# Designing an antibody Fv against a PRC-barrel domain

A loop methionine, with its flexible, nonpolar side chain, marked one edge of the binding site on a PRC-barrel domain-containing protein from Candidatus Yanofskybacteria. The binder was an antibody Fv. All structures and effects described here came from computation, and none was measured experimentally.

Target sequence: MRLSLSQKWVDKLVNLPETGMGYQIVDVYLESGAIVRKILVINCEELVIHPPWTFFENDIQDICLSPQNKQA

Starting Fv: VH: EVQLVESGGGLVQPGGSLRLSCAASGFPFDLFYIHWVRQAPGKGLEWVASIVADTGTTSYADSVKGRFTISADTSKNTAYLQMNSLRAEDTAVYYCARKRKKFLAYWGQGTLVTVSS VL: DIQMTQSPSSLSASVGDRVTITCRASQSISSLLAWYQQKPGKAPKLLIYSASTLESGVPSRFSGSRSGTDFTLTISSLQPEDFATYYCQQSYSYPLTFGQGTKVEIK

Co-folded model of the target and the binder:
């Protein structure tokens, strides 16, 4: 499932480094207090969300790059 | 490395049809939009169409709606542009491109389509 | 649709000159603007994205800036290899639209 991001999140993400060639790995903080970790963002404009996760764009409180040092 | 290679250009009469291919490699094909951008001889650049294979989402410029159809075959890592009811103003070099962030960073070499009687 | 008005349409300059190309958007596009260089017979090459961020491998003599809906590409000291046509392009909304181009000729 793809979720289109509003301009607020696009503007934030275009100013953050990429994780790879055209994508970023992010943690999504929901208004509910839930944190959905390691979500793929394509081109700073779309989240790729896999089951069991489902949420709407207006449920998003914040989006941050996932920490990379955990891959070691 | 990201690579895009266009093919299928050629000479066609007005009202005719032609299918362009954009063979892609070096990235997860189904996750990224493929864009077609064209350039008439001696003219500027015009975005034409885009597709992402995992959802099948497409978009088209008004100048080509109803005449052009973009599609993708994930088993071949290839996007297609089916061009029908071709007109002289469709004469152009057709590029396929992919974004990095929101910007078209990866371009193929282009394929020439000439529509003339 | 967002129109991108680019000026000048062409210019001639000498090696070592400072060159400035401008692009104006018909509405706010945030900083979602790219600059491309295109040489004859080649695909466009991304130079600058997000109005002012230099693409990897692009010489530091290229820079971009934004003031509202006005965007500027600057070449601080023109080199012979900078002979090309330059395009701006907005990535704010579909349809993606380009400026009409600026041809830079070296004297």
């Amino acid at each position: 499932m793809r979720l289109s991001l509003s301009q607020k999140w696009v503007d934030k993400l275009v100013n953050l480094p990429e994780t790879g060639m055209g994508y970023q790995i992010v943690d999504v903080y929901l208004e509910s207090g839930a944190i959905v970790r390691k979500i793929l963002v394509i081109n700073c404009e779309e989240l790729v969300i896999h089951p069991p996760w489902t949420f709407f764009e207006n449920d998003i409180q914040d989006i941050c790059l996932s920490p990379q040092n955990k891959q070691a | 490395e990201v690579q895009l290679v266009e093919s299928g250009g050629g000479l066609v009469q007005p009202g005719g049809s032609l299918r362009l291919s954009c063979a892609a490699s070096g990235f997860p094909f189904d996750l990224f939009y493929i864009h077609w951008v064209r350039q008439a001889p001696g003219k500027g650049l015009e975005w034409v169409a885009s597709i992402v294979a995992d959802t099948g989402t497409t978009s088209y410029a008004d100048s080509v709606k109803g005449r052009f159809t973009i599609s993708a075959d994930t088993s071949k890592n290839t996007a297609y542009l089916q061009m029908n009811s071709l007109r002289a103003e469709d004469t152009a070099v057709y590029y396929c491109a992919r974004k990095r962030k929101k910007f078209l960073a990866y371009w193929g070499q282009g394929t020439l389509v000439t529509v003339s009687s | 649709d967002i129109q991108m008005t680019q000026s000048p349409s062409s210019l001639s300059a000498s090696v070592g000159d400072r060159v400035t190309i401008t692009c104006r958007a018909s509405q706010s596009i945030s900083s979602l603007l790219a600059w491309y260089q295109q040489k004859p017979g080649k695909a466009p090459k991304l130079l600058i994205y997000s109005a002012s961020t230099l693409e990897s491998g692009v010489p530091s003599r290229f820079s971009g800036s934004r003031s509202g809906t006005d965007f500027t590409l600057t070449i601080s000291s023109l080199q012979p290899e900078d002979f090309a046509t330059y395009y701006c392009q907005q990535s704010y909304s579909y349809p993606l639209t380009f400026g009409q181009g600026t041809k830079v000729e070296i004297k």

Residues are numbered sequentially along each chain, without an antibody numbering scheme. In the starting model, heavy-chain CDR-H3 lay across target Val14, Glu18, Met21, Asn43 and Glu45. The other heavy-chain loops reached target Arg2, Tyr23, Ile42 and Glu46, while the light chain met the target helix bearing Gln7, Asp11 and Val14. Each variant was compared with the parent sequence, meaning the best design up to that point.

## Heavy-chain V52R/R100P

The V52R/R100P variant was predicted to weaken binding and was discarded. In the parent, heavy-chain Val52 in CDR-H2 had grazed target Arg2, and Arg100 in CDR-H3 had formed a salt bridge with target Glu18. The variant could not be placed reliably on the target. Repulsion between arginines or a proline-constrained loop might have been responsible, but the two replacements were not separated.

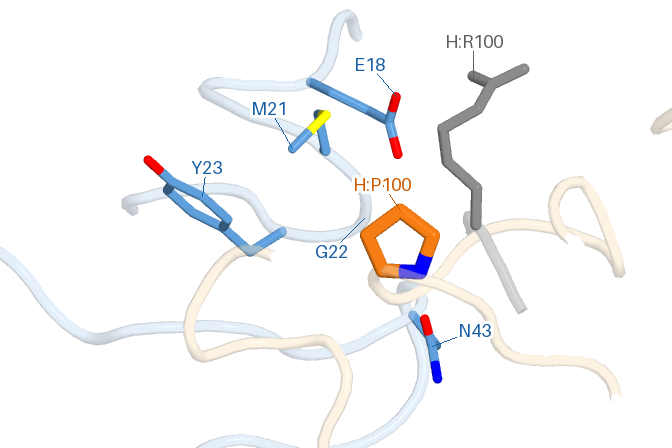
Heavy-chain R100P overlaid on the parent pose near target Glu18 and Met21, with the old side chain gray, the new one orange and target residues blue. The close-ups each come from a single predicted structure, whose polar contacts are dashed; only those that persist from model to model count as bonds in the text.

## Heavy-chain K102T

K102T was predicted to strengthen binding greatly, and this variant became the parent sequence. Heavy-chain Lys102 in CDR-H3 had packed against target Val10, Val14 and Glu45, forming a salt bridge with the glutamate. Threonine kept only the packing against Glu45, so the contacts alone did not explain the gain. A short side chain may have fitted better, avoiding the cost of confining a flexible, charged lysine beside the valines.

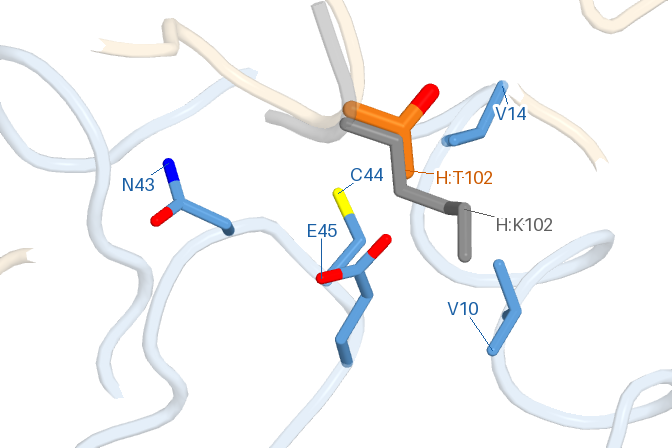
Heavy-chain K102T beside target Val10, Val14 and Glu45.

## Heavy-chain D30E/F32W

Together, D30E/F32W were predicted to be damaging, and the parent was kept. Both positions lay in heavy-chain CDR-H1. Glu30 only brushed target Arg2, as aspartate had, and Trp32 covered target Gly22, Tyr23 and Ile42, as phenylalanine had. The larger side chains found no new partners, and the contacts left the loss unexplained.

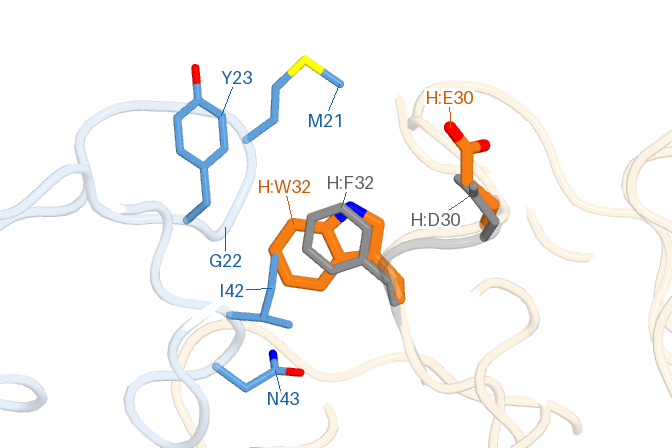
Heavy-chain D30E/F32W with target Gly22, Tyr23 and Ile42.

## Heavy-chain R100I/light-chain Y92H

Stronger binding was predicted for R100I/Y92H, and both replacements were carried forward. Heavy-chain Arg100 had packed against target Glu18 and Met21, with no salt bridge in the current parent. Isoleucine contacted just the methionine, a suitable nonpolar partner, and heavy-chain Tyr106 now packed there too. In CDR-L3, light-chain His92 formed a hydrogen bond with target Gln7, against which tyrosine had simply rested. Either replacement could have contributed.

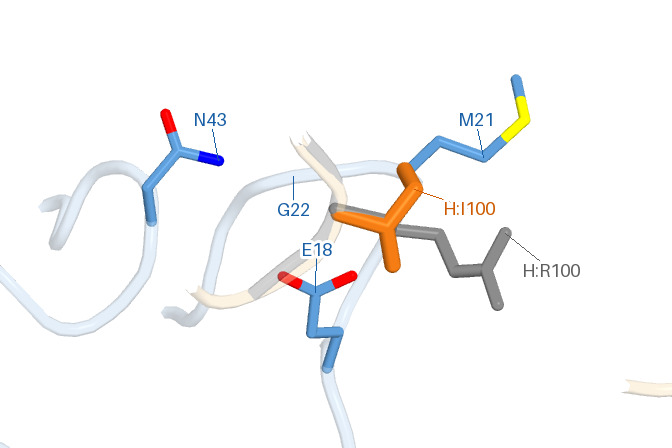
Heavy-chain R100I near target Glu18 and Met21.

## Heavy-chain K99T

K99T was predicted to be severely damaging and was not retained. Heavy-chain Lys99 in CDR-H3 had packed against target Asn43, hydrogen-bonded to it through the backbone, and formed a salt bridge with target Glu45. With threonine, no dependable binding pose emerged. The lysine's reach and positive charge were probably both useful, since a short, neutral side chain could not pair with the glutamate in the same way.

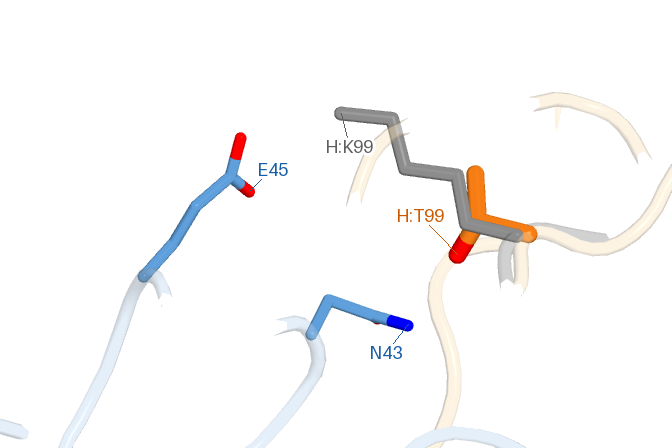
Heavy-chain K99T overlaid on the parent pose beside target Asn43 and Glu45.

## Light-chain L32Y

Predicted binding weakened sharply with L32Y, so leucine stayed. Light-chain Leu32 in CDR-L1 had packed against target Val14. Tyrosine kept that contact, reached Val10 and hydrogen-bonded to Gln7 and Asp11 on the same helix. Elsewhere, however, light-chain Ser30 lost its hydrogen bond to target Asp11, heavy-chain Lys99 its packing on target Asn43, and heavy-chain Phe103 its contact with target Val14. The bulky ring apparently made its own contacts at the expense of the surrounding fit.

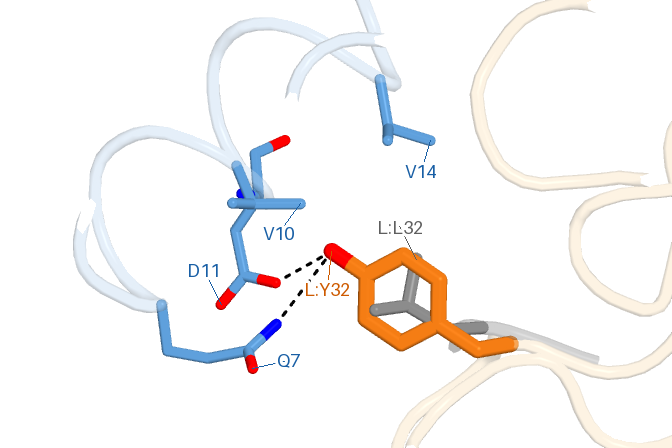
Light-chain L32Y against target Gln7, Val10, Asp11 and Val14.

## Heavy-chain K101M/light-chain S50N

K101M/S50N was predicted to be tolerated, with essentially no change, and the parent remained in place. Heavy-chain Lys101 in CDR-H3 had packed against target Val14, Glu18 and Cys44 while hydrogen-bonding to the backbone of Val14 and Leu16. Methionine lost those bonds but preserved the packing and its own backbone bonds to target Glu18 and Asn43.

In CDR-L2, light-chain Asn50 packed against target Val14, which serine had scarcely reached, and hydrogen-bonded to target Asn15. Heavy-chain Phe103 lost contact with Val14. A positive charge at position 101 seemed dispensable, although gains and losses may have cancelled.

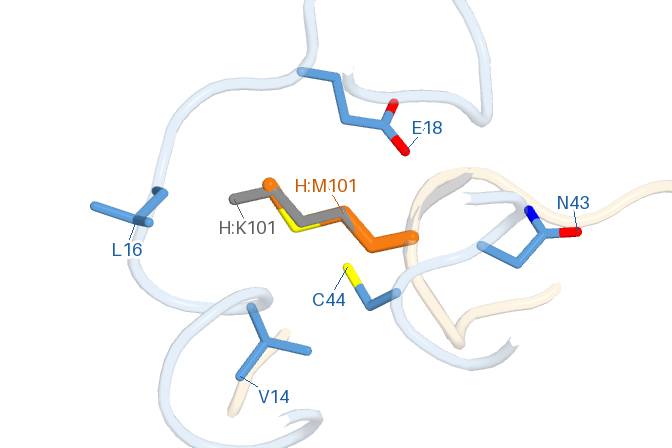
Heavy-chain K101M among target Val14, Leu16, Glu18 and Cys44.

## Heavy-chain I100T

The I100T replacement was predicted to weaken binding and was set aside. Heavy-chain Ile100 had packed against target Met21, whereas threonine only skimmed target Glu18, Gly22 and Asn43. Heavy-chain Phe103 also lost its contact with target Val14. Both isoleucine and threonine branch at the beta carbon, so isoleucine's larger hydrocarbon surface probably mattered more than branching itself.

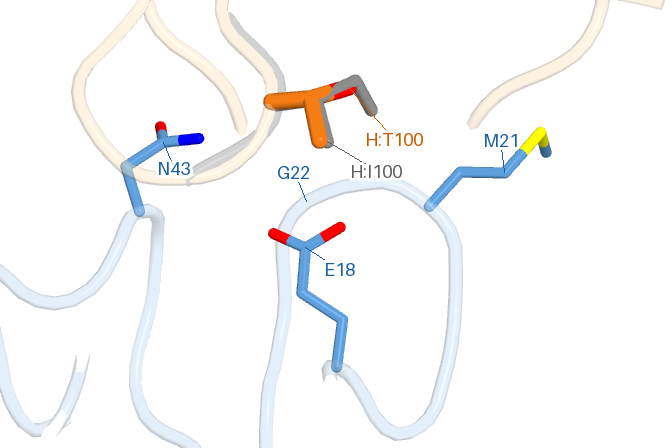
Heavy-chain I100T near target Glu18, Met21, Gly22 and Asn43.

## Heavy-chain L31F/F32R

A large loss of binding was predicted for L31F/F32R, and neither replacement was kept. In CDR-H1, heavy-chain Leu31 had made a backbone hydrogen bond to target Arg2, while Phe32 had covered target Gly22, Tyr23 and Ile42. The variant's placement was too uncertain to assign contacts. Putting a charge on that largely nonpolar patch was a plausible cause, but the added bulk at position 31 could not be excluded.

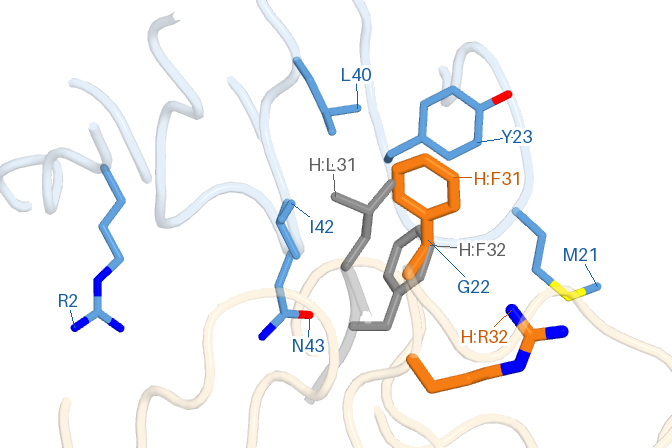
Heavy-chain L31F/F32R with target Arg2, Gly22, Tyr23 and Ile42.

## Heavy-chain K101Q/T102M

K101Q/T102M was predicted to be highly damaging, leaving the parent unchanged. No reliable complex was obtained to compare with the parent's, in which heavy-chain Lys101 lay against target Val14, Glu18 and Cys44, and Thr102 against target Glu45. Methionine restored a long side chain at position 102, and glutamine offered less hydrocarbon than lysine at position 101. Either might have disturbed the loop's fit.

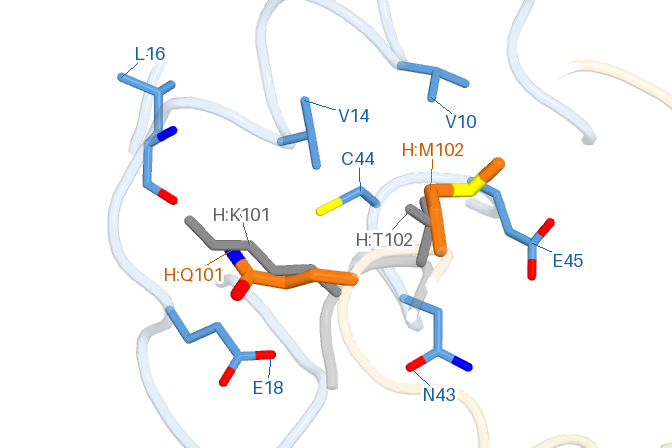
Heavy-chain K101Q/T102M near target Val14, Glu18, Cys44 and Glu45.

## Heavy-chain K99N/light-chain L32M

The K99N/L32M pair was predicted to weaken binding severely and was dropped. This variant also lacked a credible pose. Asparagine removed the charge that heavy-chain Lys99 had presented to target Glu45, and methionine replaced the light-chain leucine resting on target Val14. The result agreed with K99T in suggesting a need for the lysine, although L32M may have shared responsibility.

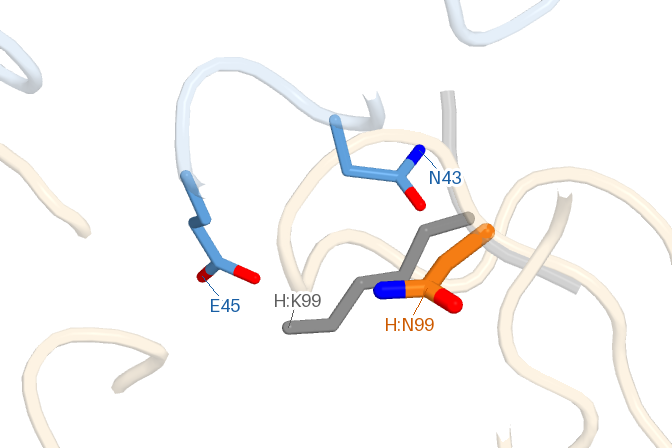
Heavy-chain K99N overlaid on the parent pose beside target Asn43 and Glu45.

## Heavy-chain T102K

The reversion T102K was predicted to be damaging, so threonine was retained. Where heavy-chain Thr102 had packed against target Glu45, lysine restored the salt bridge and reached target Val10. Threonine was thus favored in a second sequence background, suggesting that the ion pair did not repay the cost of accommodating lysine here.

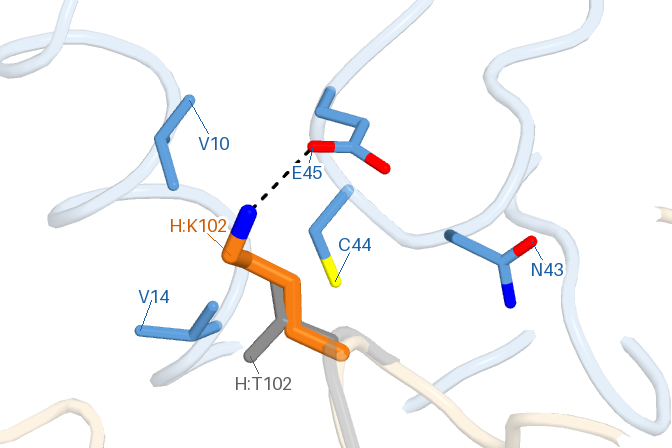
Heavy-chain T102K beside target Val10 and Glu45.

## Heavy-chain I100R/T102K

Much weaker binding was predicted for I100R/T102K, which was also discarded. Heavy-chain Arg100 gave up isoleucine's packing on target Met21 for a salt bridge with target Glu18. Lys102 paired with target Glu45 and touched Val10 and Val14, while heavy-chain Phe103 lost contact with Val14. The decline exceeded that of T102K alone, implying that isoleucine served better than arginine at position 100 despite the acidic neighbor.

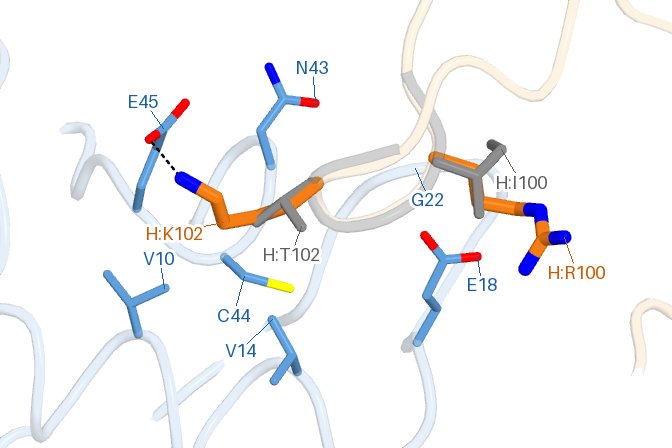
Heavy-chain I100R/T102K with target Val10, Val14, Glu18 and Glu45.

## Heavy-chain K101Y/Y106F

K101Y/Y106F was predicted to be advantageous and became the parent sequence. Heavy-chain Tyr101 preserved lysine's packing against target Val14, Glu18 and Cys44, along with the bonds from its own backbone to target Glu18 and Asn43. Its hydrogen bonds to the target backbone now involved Leu16 and Glu18, in place of Val14 and Leu16. Further along CDR-H3, Phe106 packed against target Met21, as tyrosine had.

A rigid ring with a polar tip may have suited the mixed surface at position 101, and losing a hydroxyl may have helped beside the methionine. Neither replacement was examined alone.

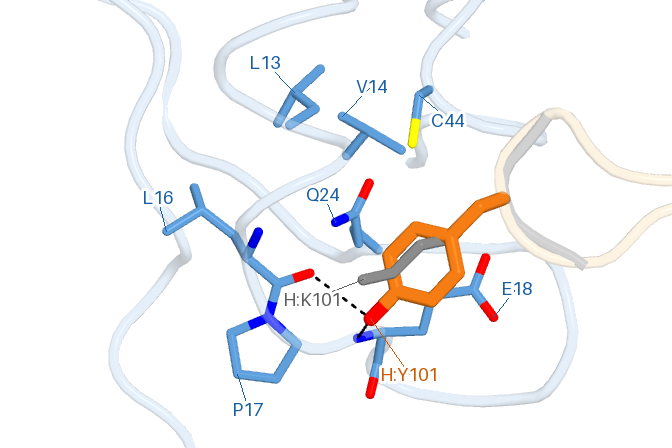
Heavy-chain K101Y among target Val14, Leu16, Glu18 and Cys44.

## Heavy-chain I100N

I100N was predicted to weaken binding, and isoleucine stayed. Heavy-chain Asn100 still packed against target Met21 and added a hydrogen bond to the backbone of target Gly22, but heavy-chain Leu31 lost its packing on target Leu40. As with threonine and arginine, a polar group appeared to be a poorer match here than hydrocarbon, perhaps because it had to shed water on binding.

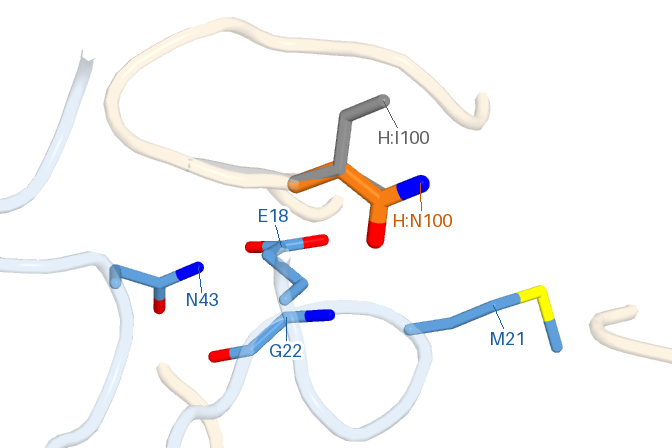
Heavy-chain I100N near target Met21 and Gly22.

## Heavy-chain F106D

The F106D variant was predicted to be severely damaging and was not adopted. Heavy-chain Phe106 had rested against target Met21, and with aspartate the Fv could no longer be positioned with confidence. Tyrosine and phenylalanine had both supported this contact, so the likely problem was exchanging an aromatic face for a small, charged group beside a nonpolar side chain.

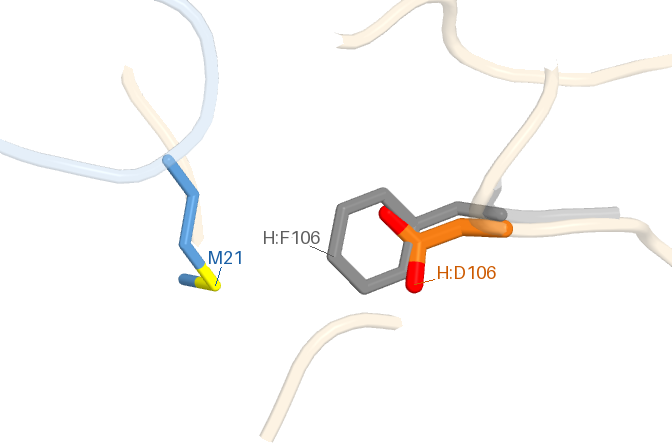
Heavy-chain F106D overlaid on the parent pose beside target Met21.

## Light-chain S50T

S50T was predicted to be tolerated, with no appreciable effect, and serine was kept. Threonine's extra methyl group turned the glancing contact between light-chain Ser50 and target Val14 into packing. Together with the earlier asparagine variant, this suggested that closer contact from this CDR-L2 position offered little.

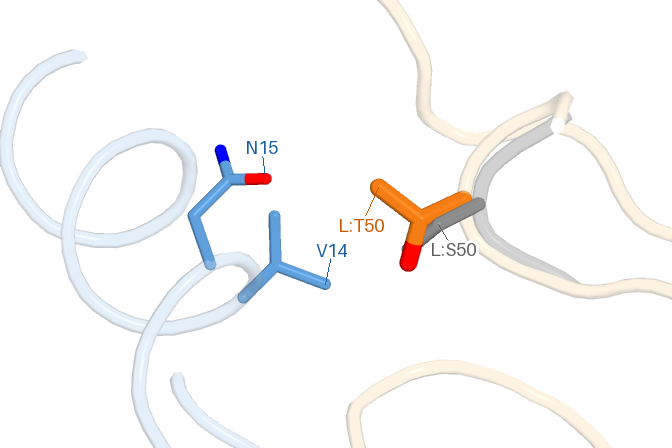
Light-chain S50T near target Val14 and Asn15.

## The resulting Fv and its target

The best design combined heavy-chain R100I/K101Y/K102T/Y106F with light-chain Y92H. It was predicted to bind much more strongly than the starting Fv, and its interface was modelled with confidence.

Final Fv: VH: EVQLVESGGGLVQPGGSLRLSCAASGFPFDLFYIHWVRQAPGKGLEWVASIVADTGTTSYADSVKGRFTISADTSKNTAYLQMNSLRAEDTAVYYCARKIYTFLAFWGQGTLVTVSS VL: DIQMTQSPSSLSASVGDRVTITCRASQSISSLLAWYQQKPGKAPKLLIYSASTLESGVPSRFSGSRSGTDFTLTISSLQPEDFATYYCQQSHSYPLTFGQGTKVEIK

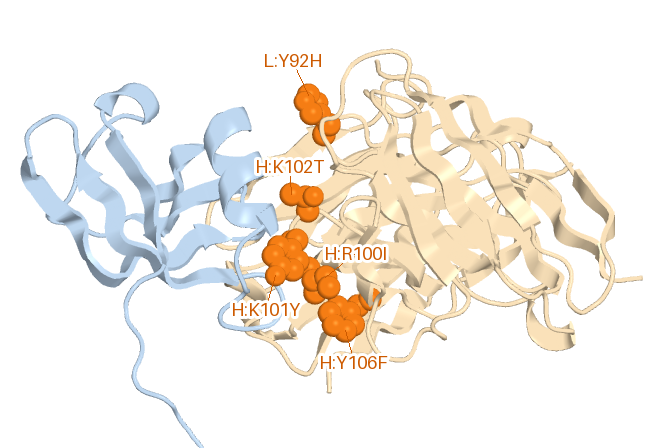
The final complex, with the target pale blue, the Fv pale orange and side chains that differ from the start shown as orange spheres.

The predictions favored an interface centered on heavy-chain CDR-H3. They supported a long, positive lysine at position 99 for target Glu45, with a compact threonine at 102. Beside target Met21, they favored nonpolar isoleucine at 100 and an aromatic ring at 106. Position 101 suited a side chain able to pack along target Val14, Glu18 and Cys44, with tyrosine present in the best combination.

Around this core, the favored design kept heavy-chain Phe32 on target Gly22, Tyr23 and Ile42, and light-chain Leu32 on target Val14. Light-chain His92 hydrogen-bonded to target Gln7, although its separate value remained unknown. Heavy-chain Tyr33 and Asp54, which were never varied, supplied polar partners for target Glu46 and Arg2, respectively.

The predictions argued against short, neutral residues at heavy-chain 99, polar or charged residues at 100, long side chains at 102, aspartate at 106, and a bulky ring at light-chain 32. On this target, they repeatedly favored a well-fitting side chain over one that merely added a salt bridge or hydrogen bond.